The starting design is a nanobody whose three binding loops sit against a putative serine-protein kinase from Rhodobacterales, gathered around a beta strand and the loop leading into it. Every structure and binding effect described here is a computed prediction rather than a measurement.

Target sequence: MESEQLRPFRVCVESGQYAAREALREFLDALRPLKLDVEESGTIELVLAEVLNNIVEHAYPPSQPSGPIAIECAHRQDGLILKIKDEGHAMPDGKMPLGELTPLDVELEDMPEGGFGWFLISHLAKDVRYARVGHENHLNMRLAVGTS

Starting nanobody: QVQLVESGGGLVQAGDSLRLSCAASGRTFSLNAMAWFRQAPGKEREFVAAINLVDDDTYYADSVRGRFTISKDNAKNTVNLRMNSLKSEDTAIYYCAALRRQLGGDEPTESEFNYWGQGTQVTVSS

A model of the two together, with the target as the first chain:
């Protein structure tokens, strides 16, 4: 009669061009006991892919050594609580360099590549917060998947 | 890519206390859990205690519950095992272990752990 609850866990990968794929594979594998449906898994993939690619691009630019990216996860009644950490460069202006809402007068072909990604994150993730803690970037969010 | 070094073992008398420490180095950022196992002469290695490094939840073998306490010190990247009310049956080599993957649902088993220290001897005399 037990609904599966996962113990909090983390997945860690090295930054690089395959970091998002590696992390998502391990992350979704760890979530198998929740038996998420296609839409829930898709939400996780969309949000985390955009977040992880943003971290690789901005926290670990090509001129710097690669480094770790960790995704910590706790499962609660209202979804998955995520904390994504890295040891790279602080984000510009103390914010994830995600695009704002698309400016009204910007043509589609001129849209910043990150702008569409932030739009997706802002609609699929809740309570999104960024902080620099010591030498680490911390991004917190909640995904409303796996709810009881 | 993770190295574990135990310390704090020694000879004590029954009823005494002892504290073991395990220092982790290398890619510790990736670890999900750390644990202590022990092996008495002529016996198989058995689970003693574990700590989930993400939420600090702890797990104990029945034989040590209430007497041993596992804890972590994030500043020193170490995990400690405080052993109280020691008995001669606690005599063993104590091994620190670490796990990159998620802990299983039940009592941690030896086969789940990827990284091991060299061990530290604890001897409890009657």
């Amino acid at each position: 009669m037990e609904s599966e609850q996962l113990r909090p866990f983390r997945v860690c990968v090295e930054s690089g061009q395959y970091a998002a794929r590696e992390a998502l594979r391990e992350f979704l594998d760890a979530l198998r006991p929740l038996k998420l449906d296609v839409e829930e898994s898709g939400t996780i993939e969309l949000v985390l892919a955009e977040v992880l690619n943003n971290i690789v691009e901005h926290a670990y630019p090509p001129s710097q050594p690669s480094g770790p990216i960790a995704i910590e996860c706790a499962h609660r009644q209202d979804g998955l609580i995520l904390k994504i950490k890295d040891e790279g460069h602080a984000m510009p202006d103390g914010k994830m360099p995600l695009g704002e809402l698309t400016p009204l007068d910007v043509e589609l072909e001129d849209m910043p590549e990150g702008g569409f990604g932030w739009f997706l994150i802002s609609h699929l993730a809740k309570d999104v917060r960024y902080a620099r803690v010591g030498h680490e970037n911390h991004l917190n969010m909640r995904l409303a998947v796996g709810t009881s | 890519q993770v190295q574990l070094v135990e310390s704090g073992g020694g000879l004590v008398q029954a009823g005494d206390s002892l504290r073991l420490s395990c220092a982790a180095s290398g890619r510790t950022f990736s670890l999900n859990a750390m644990a202590w196992f022990r092996q008495a002469p002529g016996k198989e290695r058995e689970f003693v205690a574990a700590i989930n490094l993400v939420d600090d939840d702890t797990y104990y073998a029945d034989s040590v519950r209430g007497r041993f306490t596992i804890s972590k010190d994030n500043a020193k990247n170490t995990v400690n095992l405080r052993m109280n009310s020691l008995k001669s049956e606690d005599t063993a080599i104590y091994y620190c272990a670490a796990l990159r993957r998620q802990l299983g649902g039940d009592e941690p088993t030896e086969s789940e752990f990827n990284y091991w220290g060299q061990g530290t001897q604890v001897t409890v005399s009657s």

Numbering runs sequentially along each chain, without an antibody scheme. In the binder's first loop, CDR1, Leu31 and Asn32 hydrogen-bond to the target strand at Arg10, while Phe29 rests on neighbouring strand residues. In CDR2, Val54 covers target Pro8, Phe9, Arg10 and Glu72. CDR3 reaches from target Arg7 to a helix, where binder Arg100 pairs with target Glu26.

## Positions 29 and 105

What comes of tryptophan in place of Phe29, together with serine in place of Gly105? Predicted affinity is much higher, and this becomes the working design.

Trp29 keeps phenylalanine's contacts with target Cys12 and Pro68, though not Ala70, and Ser105 keeps the backbone hydrogen bond to target Arg7. Elsewhere, binder Leu53 gains a backbone bond to target Arg10, Leu103 settles against Arg7, and binder Tyr59 loses its bond to Arg7. This design alone cannot separate the two replacements.

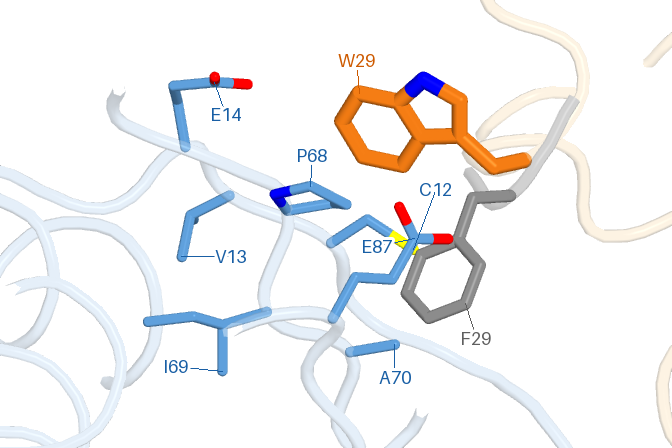
Tryptophan (orange) in place of Phe29 (gray), with target residues including Cys12, Pro68 and Ala70 in blue. Each close-up shows one of several predicted models, with close polar atoms joined by dashes; some don't hold up in repeat predictions, and the text doesn't count them.

## Position 55

How does lysine in place of Asp55 fare? It lowers predicted affinity, so aspartate stays.

Both side chains lie against target Pro8. Binder Trp29 spreads onto target Ala70, Lys85 and Asp86, while binder Ser30 leaves target Cys12. These shifts do not clearly explain the loss, though a positive charge may be unwelcome near target Arg7 and Arg10.

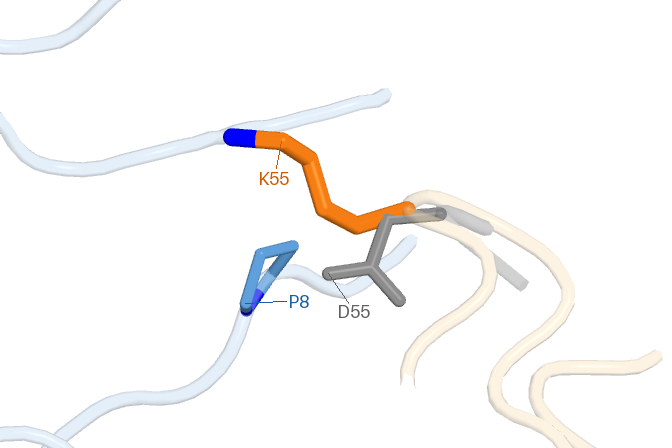
Lysine in place of Asp55, beside target Pro8.

## Position 100

What does proline in place of Arg100 do? Predicted affinity is lower, and the working design keeps arginine.

Arg100 forms a salt bridge with target Glu26 and a hydrogen bond to the backbone of target Cys12. Proline has neither the charge nor the reach and finds no lasting contact, which plausibly accounts for the drop here.

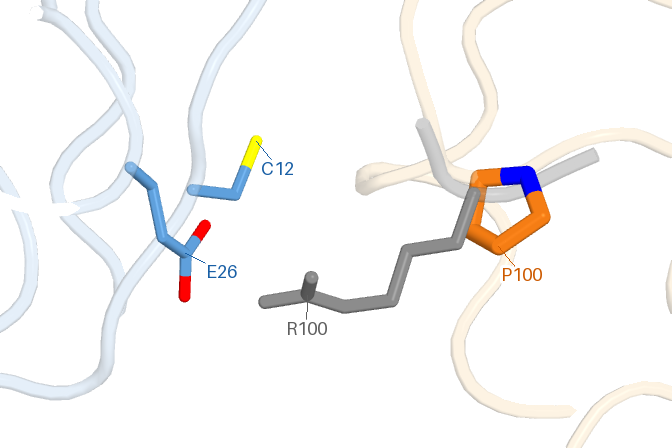
Proline in place of Arg100, with target Cys12 and Glu26.

## Positions 53 and 100

What about arginine in place of Leu53, with methionine in place of Arg100? The pair gives much lower predicted affinity and is dropped.

Previously, Leu53 bonded through its backbone to target Arg10, and Arg100 held target Glu26 and Cys12. The new design cannot be placed reliably, so its contacts are unknown. Adding positive charge near Arg10 could hurt, as could removing it near Glu26.

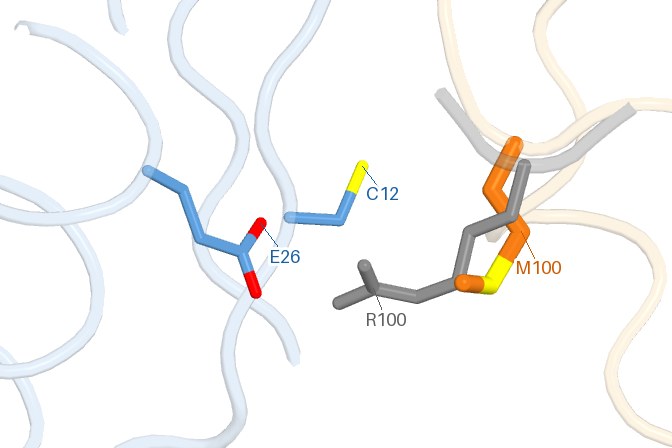
Methionine in place of Arg100, overlaid on the earlier design's pose near target Cys12 and Glu26.

## Position 32

How does the interface respond to glutamine in place of Asn32? Predicted affinity is far lower, so asparagine remains.

Asn32 lies against target Phe9 and hydrogen-bonds to the backbone of Arg10. Glutamine carries the same amide one carbon farther out, yet yields no dependable binding arrangement. A bond to a strand's backbone leaves little freedom in distance, so length probably matters.

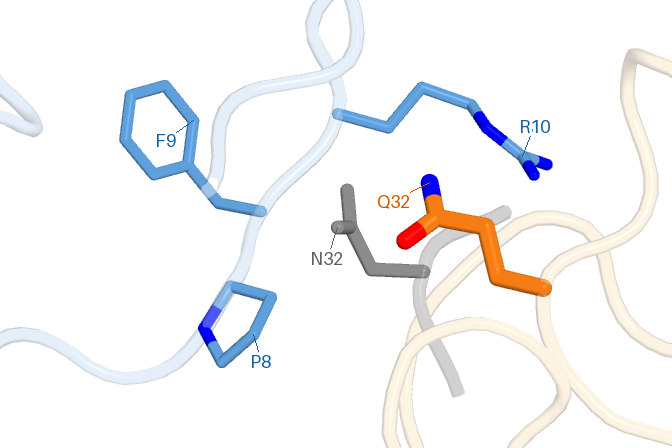
Glutamine in place of Asn32, with target Pro8, Phe9 and Arg10.

## Position 29

What happens with phenylalanine in place of Trp29, leaving Ser105 as it is? The result is much lower predicted affinity, and tryptophan is retained.

Phenylalanine touches target Ala70 and Lys85 as well as Cys12 and Pro68, and binder Tyr59 regains its bond to target Arg7. However, binder Leu53 loses its bond to target Arg10, and Leu103 comes away from Arg7. This reversal points to tryptophan as the main source of the earlier gain. Its larger ring may seat the loops better, even while touching fewer residues.

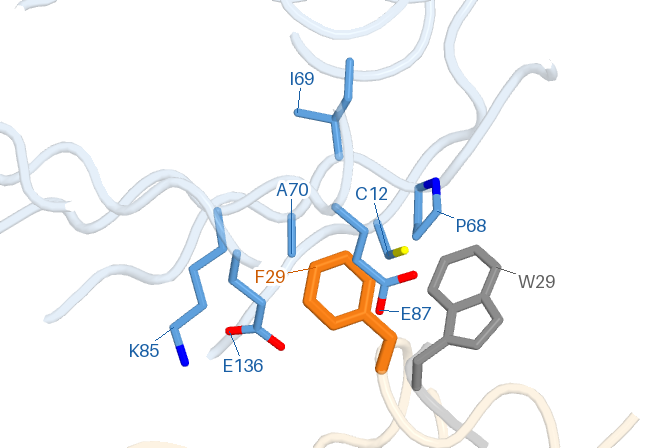
Phenylalanine in place of Trp29, among target residues including Cys12, Pro68, Ala70 and Lys85.

## Positions 29 and 54

And phenylalanine in place of Trp29, combined with isoleucine in place of Val54? Predicted affinity is again far lower, and neither is kept.

Phe29 leaves target Cys12, touches Pro68, Ala70, Lys85 and Glu87, and bonds through its backbone to Arg10. Ile54 covers target Pro8 through Arg10 but loses valine's contact with Glu72, and binder Leu53 loses its backbone bond. Phenylalanine is already costly alone, so isoleucine's effect is unclear.

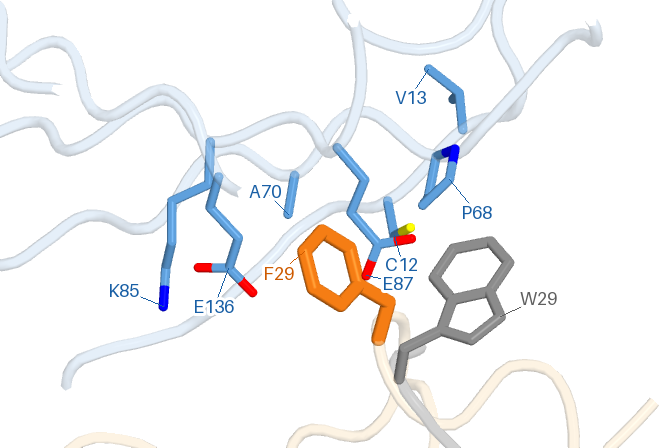
Phenylalanine in place of Trp29, with target residues including Pro68, Ala70, Lys85 and Glu87.

## Position 103

What is the effect of glutamate in place of Leu103? Predicted affinity comes out lower, so leucine stays.

Leu103 rests against target Arg7. Glutamate could in principle pair with that arginine, but it makes no persistent contact, and binder Gly104 loses its backbone bond to Arg7. Nonpolar packing seems to suit this spot better than an opposite charge.

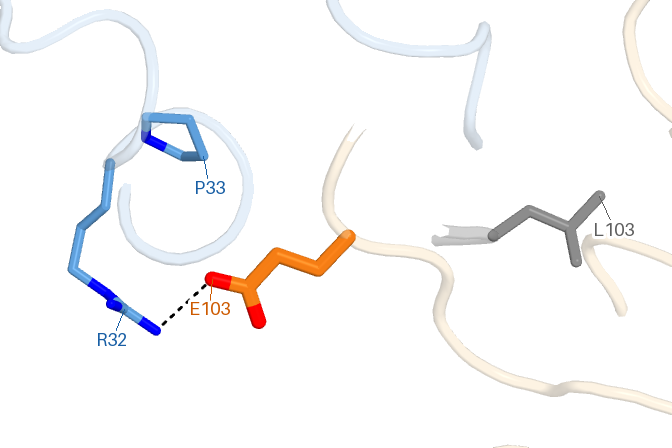
Glutamate in place of Leu103, with the old binder overlaid on the new pose near target Arg32 and Pro33.

## Position 104

Where does leucine in place of Gly104 lead? It leads to higher predicted affinity and a new working design.

The backbone bond from position 104 to target Arg7 persists, and binder Asp106 gains a salt bridge to that arginine. Meanwhile, binder Tyr59 stops packing against Arg7, and binder Leu53 and Ser105 lose their backbone bonds to the target. The leucine side chain adds no contact itself, so the benefit may come from restricting a flexible loop.

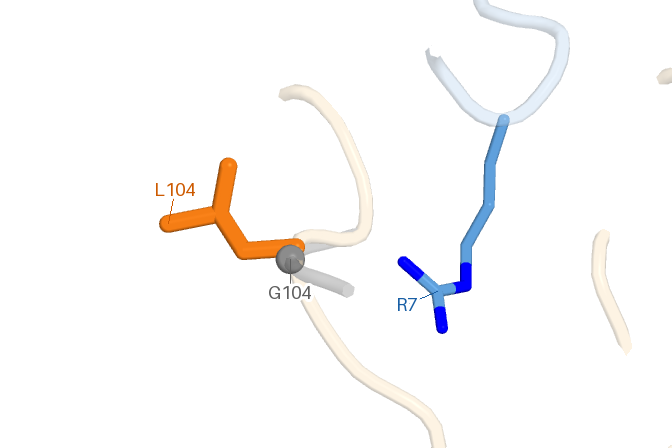
Leucine in place of Gly104, beside target Arg7.

## Glycine at position 32

How does glycine in place of Asn32 compare? Its predicted affinity is much lower, and the working design stands.

Glycine removes the side chain that meets target Phe9 and the backbone of Arg10, and no trustworthy pose emerges. With both lengthening and removal costly, the site appears to need asparagine's particular fit.

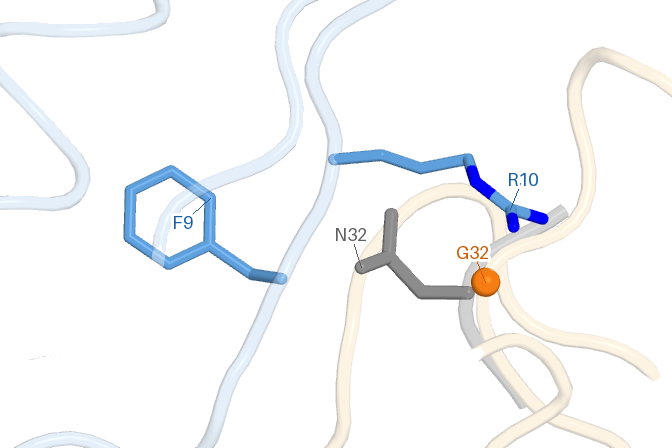
Glycine in place of Asn32, overlaid on the earlier design's pose beside target Phe9 and Arg10.

## Positions 29 and 32

What follows from glutamine in place of Trp29 and arginine in place of Asn32? Predicted affinity falls a long way, and both are discarded.

The binder gives up its ring against target Cys12 and Pro68, along with its short amide at Phe9 and Arg10. Its placement becomes uncertain. Both positions have proved sensitive separately, so neither takes sole blame.

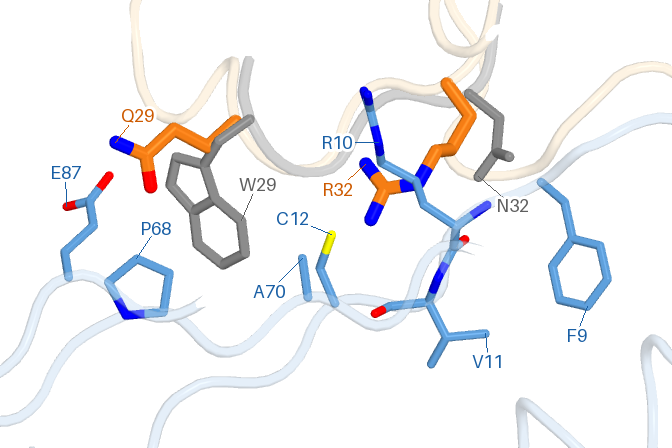
Glutamine in place of Trp29 and arginine in place of Asn32, overlaid on the earlier pose near target Phe9, Arg10, Cys12 and Pro68.

## Position 53

What does aspartate in place of Leu53 bring? It brings lower predicted affinity and is not carried forward.

Leucine only grazes target Arg10 in the working design, whereas aspartate forms a salt bridge with it. The contacts therefore do not explain the result. Perhaps the bridge fails to repay the cost of stripping water from the charged groups.

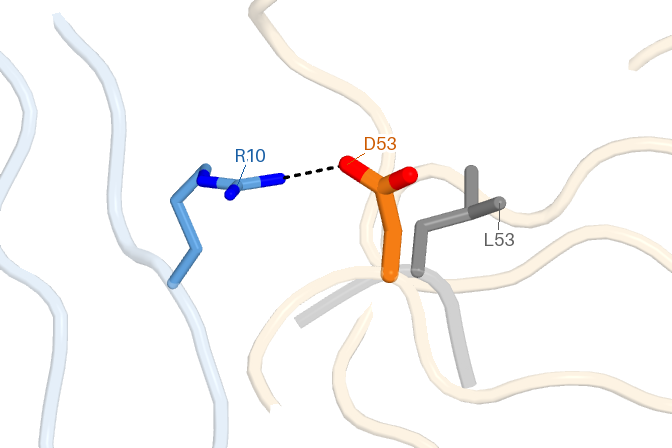
Aspartate in place of Leu53, beside target Arg10.

## Positions 100 and 105

How does proline in place of Arg100 behave alongside aspartate in place of Ser105? Predicted affinity is about the same, and the working design is left alone.

Proline loses the salt bridge to target Glu26, and Asp105, like serine, only brushes target Arg7. Why proline is tolerated this time is uncertain. Aspartate may compensate through longer-range attraction, or Arg100 may matter less now that it lacks its bond to target Cys12.

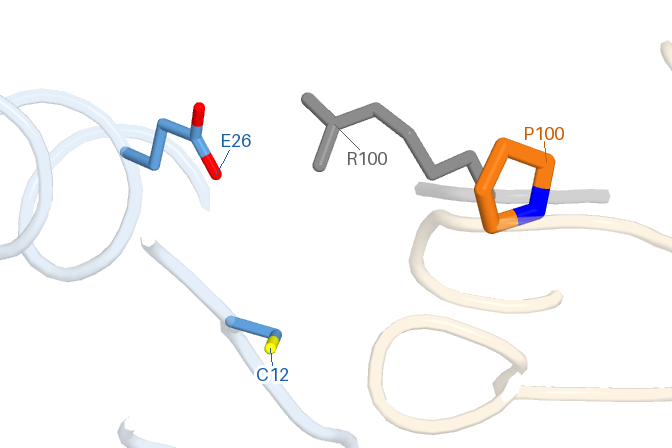
Proline in place of Arg100, shown with target Cys12 and Glu26.

## Position 102

What changes with proline in place of Gln102? Predicted affinity is higher, and proline joins the working design.

Both residues lie against target Phe9. Binder Trp29 extends onto target Ala70, Lys85 and Asp86 as binder Ser30 leaves target Cys12, but that shift also occurs in designs that do not improve. More plausibly, proline's ring suits the aromatic Phe9 or holds CDR3 in a useful shape.

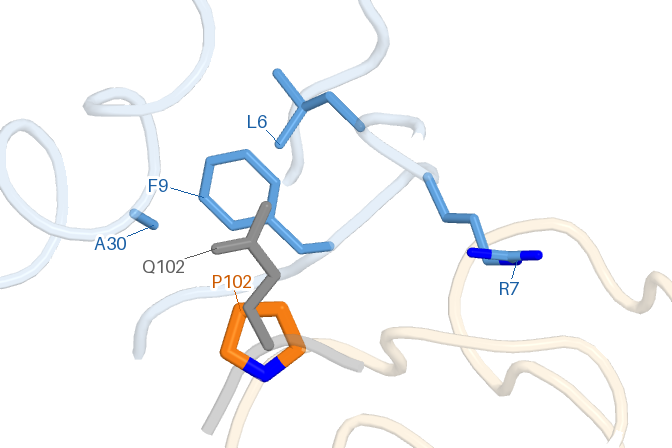
Proline in place of Gln102, with target Leu6, Arg7, Phe9 and Ala30.

## Position 106

How does serine in place of Asp106 turn out? Predicted affinity is lower, so aspartate is kept.

The salt bridge to target Arg7 gives way to a glancing contact, and binder Trp29 withdraws from target Ala70, Lys85 and Asp86. Binder Tyr59 and Arg100 regain hydrogen bonds to the target, but these apparently do not make up the difference.

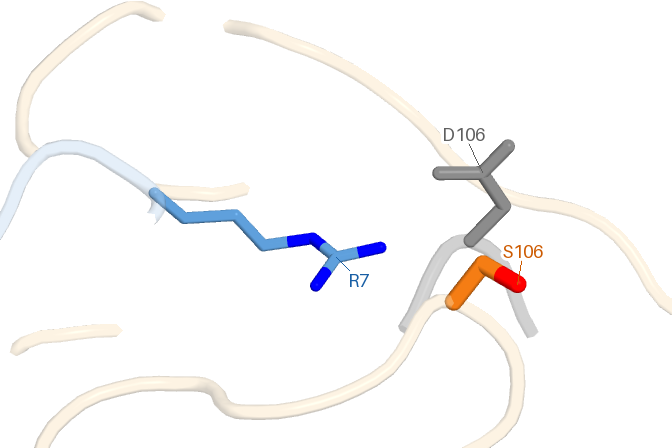
Serine in place of Asp106, beside target Arg7.

## Arginine at position 104

What of arginine in place of Leu104? Predicted affinity is essentially unchanged, and leucine remains.

Arginine preserves the backbone bond to target Arg7, adding a salt bridge to target Glu4 and a hydrogen bond to the backbone of target Ala30. The cost of immobilizing and dehydrating a long, charged side chain may cancel those gains.

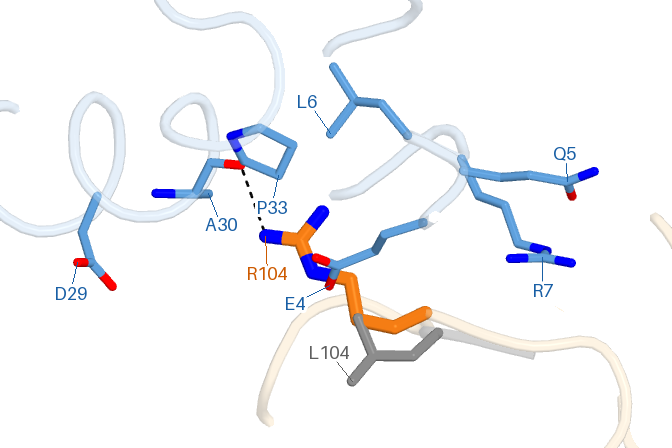
Arginine in place of Leu104, among target residues including Glu4, Arg7 and Ala30.

## Isoleucine at position 104

How does isoleucine in place of Leu104 perform? Predicted affinity holds roughly level, so the working design keeps leucine.

Both make the same backbone bond to target Arg7. The similar results for leucine, arginine and isoleucine suggest that replacing glycine matters more than which of these side chains is used.

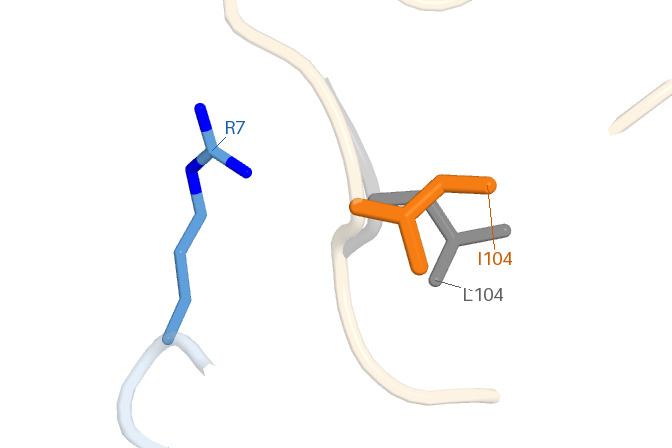
Isoleucine in place of Leu104, beside target Arg7.

## The resulting design

The best design overall carries tryptophan in place of Phe29, proline in place of Gln102, leucine in place of Gly104 and serine in place of Gly105. Its predicted affinity is much higher than the starting nanobody's, and its interface is modelled with confidence.

Final sequence: QVQLVESGGGLVQAGDSLRLSCAASGRTWSLNAMAWFRQAPGKEREFVAAINLVDDDTYYADSVRGRFTISKDNAKNTVNLRMNSLKSEDTAIYYCAALRRPLLSDEPTESEFNYWGQGTQVTVSS

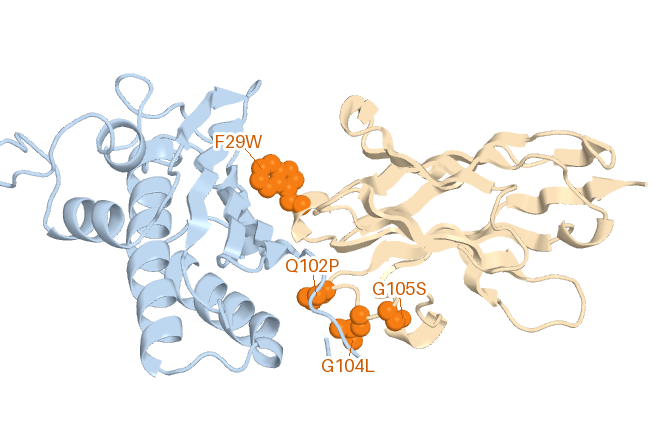
The whole final complex, with the target in pale blue, the binder in pale orange and side chains that differ from the start as orange spheres.

## What this target wants

In CDR1, the predictions favor tryptophan at 29 and asparagine at 32. In the final model, Trp29 lies among target Cys12, Pro68, Ala70, Lys85, Asp86, Glu87 and Glu136, and hydrogen-bonds to Glu87. Asn32 holds the target strand at Phe9 and Arg10, supported by the backbone of binder Leu31. In CDR2, Asn52, Val54 and Asp55 gather around target Pro8.

In CDR3, they favor proline at 102 against target Phe9 and a loop fitted around target Arg7: leucine at 103 for packing, a residue larger than glycine at 104 with its backbone bond intact, and aspartate at 106 for a salt bridge. Arginine at 100, paired with target Glu26, is the safer choice, although its value appears to depend on context.

The predictions argue against a smaller ring at binder position 29, resizing 32, lysine at 55, and acidic replacements at 53 or 103. They also caution against judging a replacement by its new contacts alone, since added salt bridges at binder positions 53 and 104 bring no gain in predicted affinity.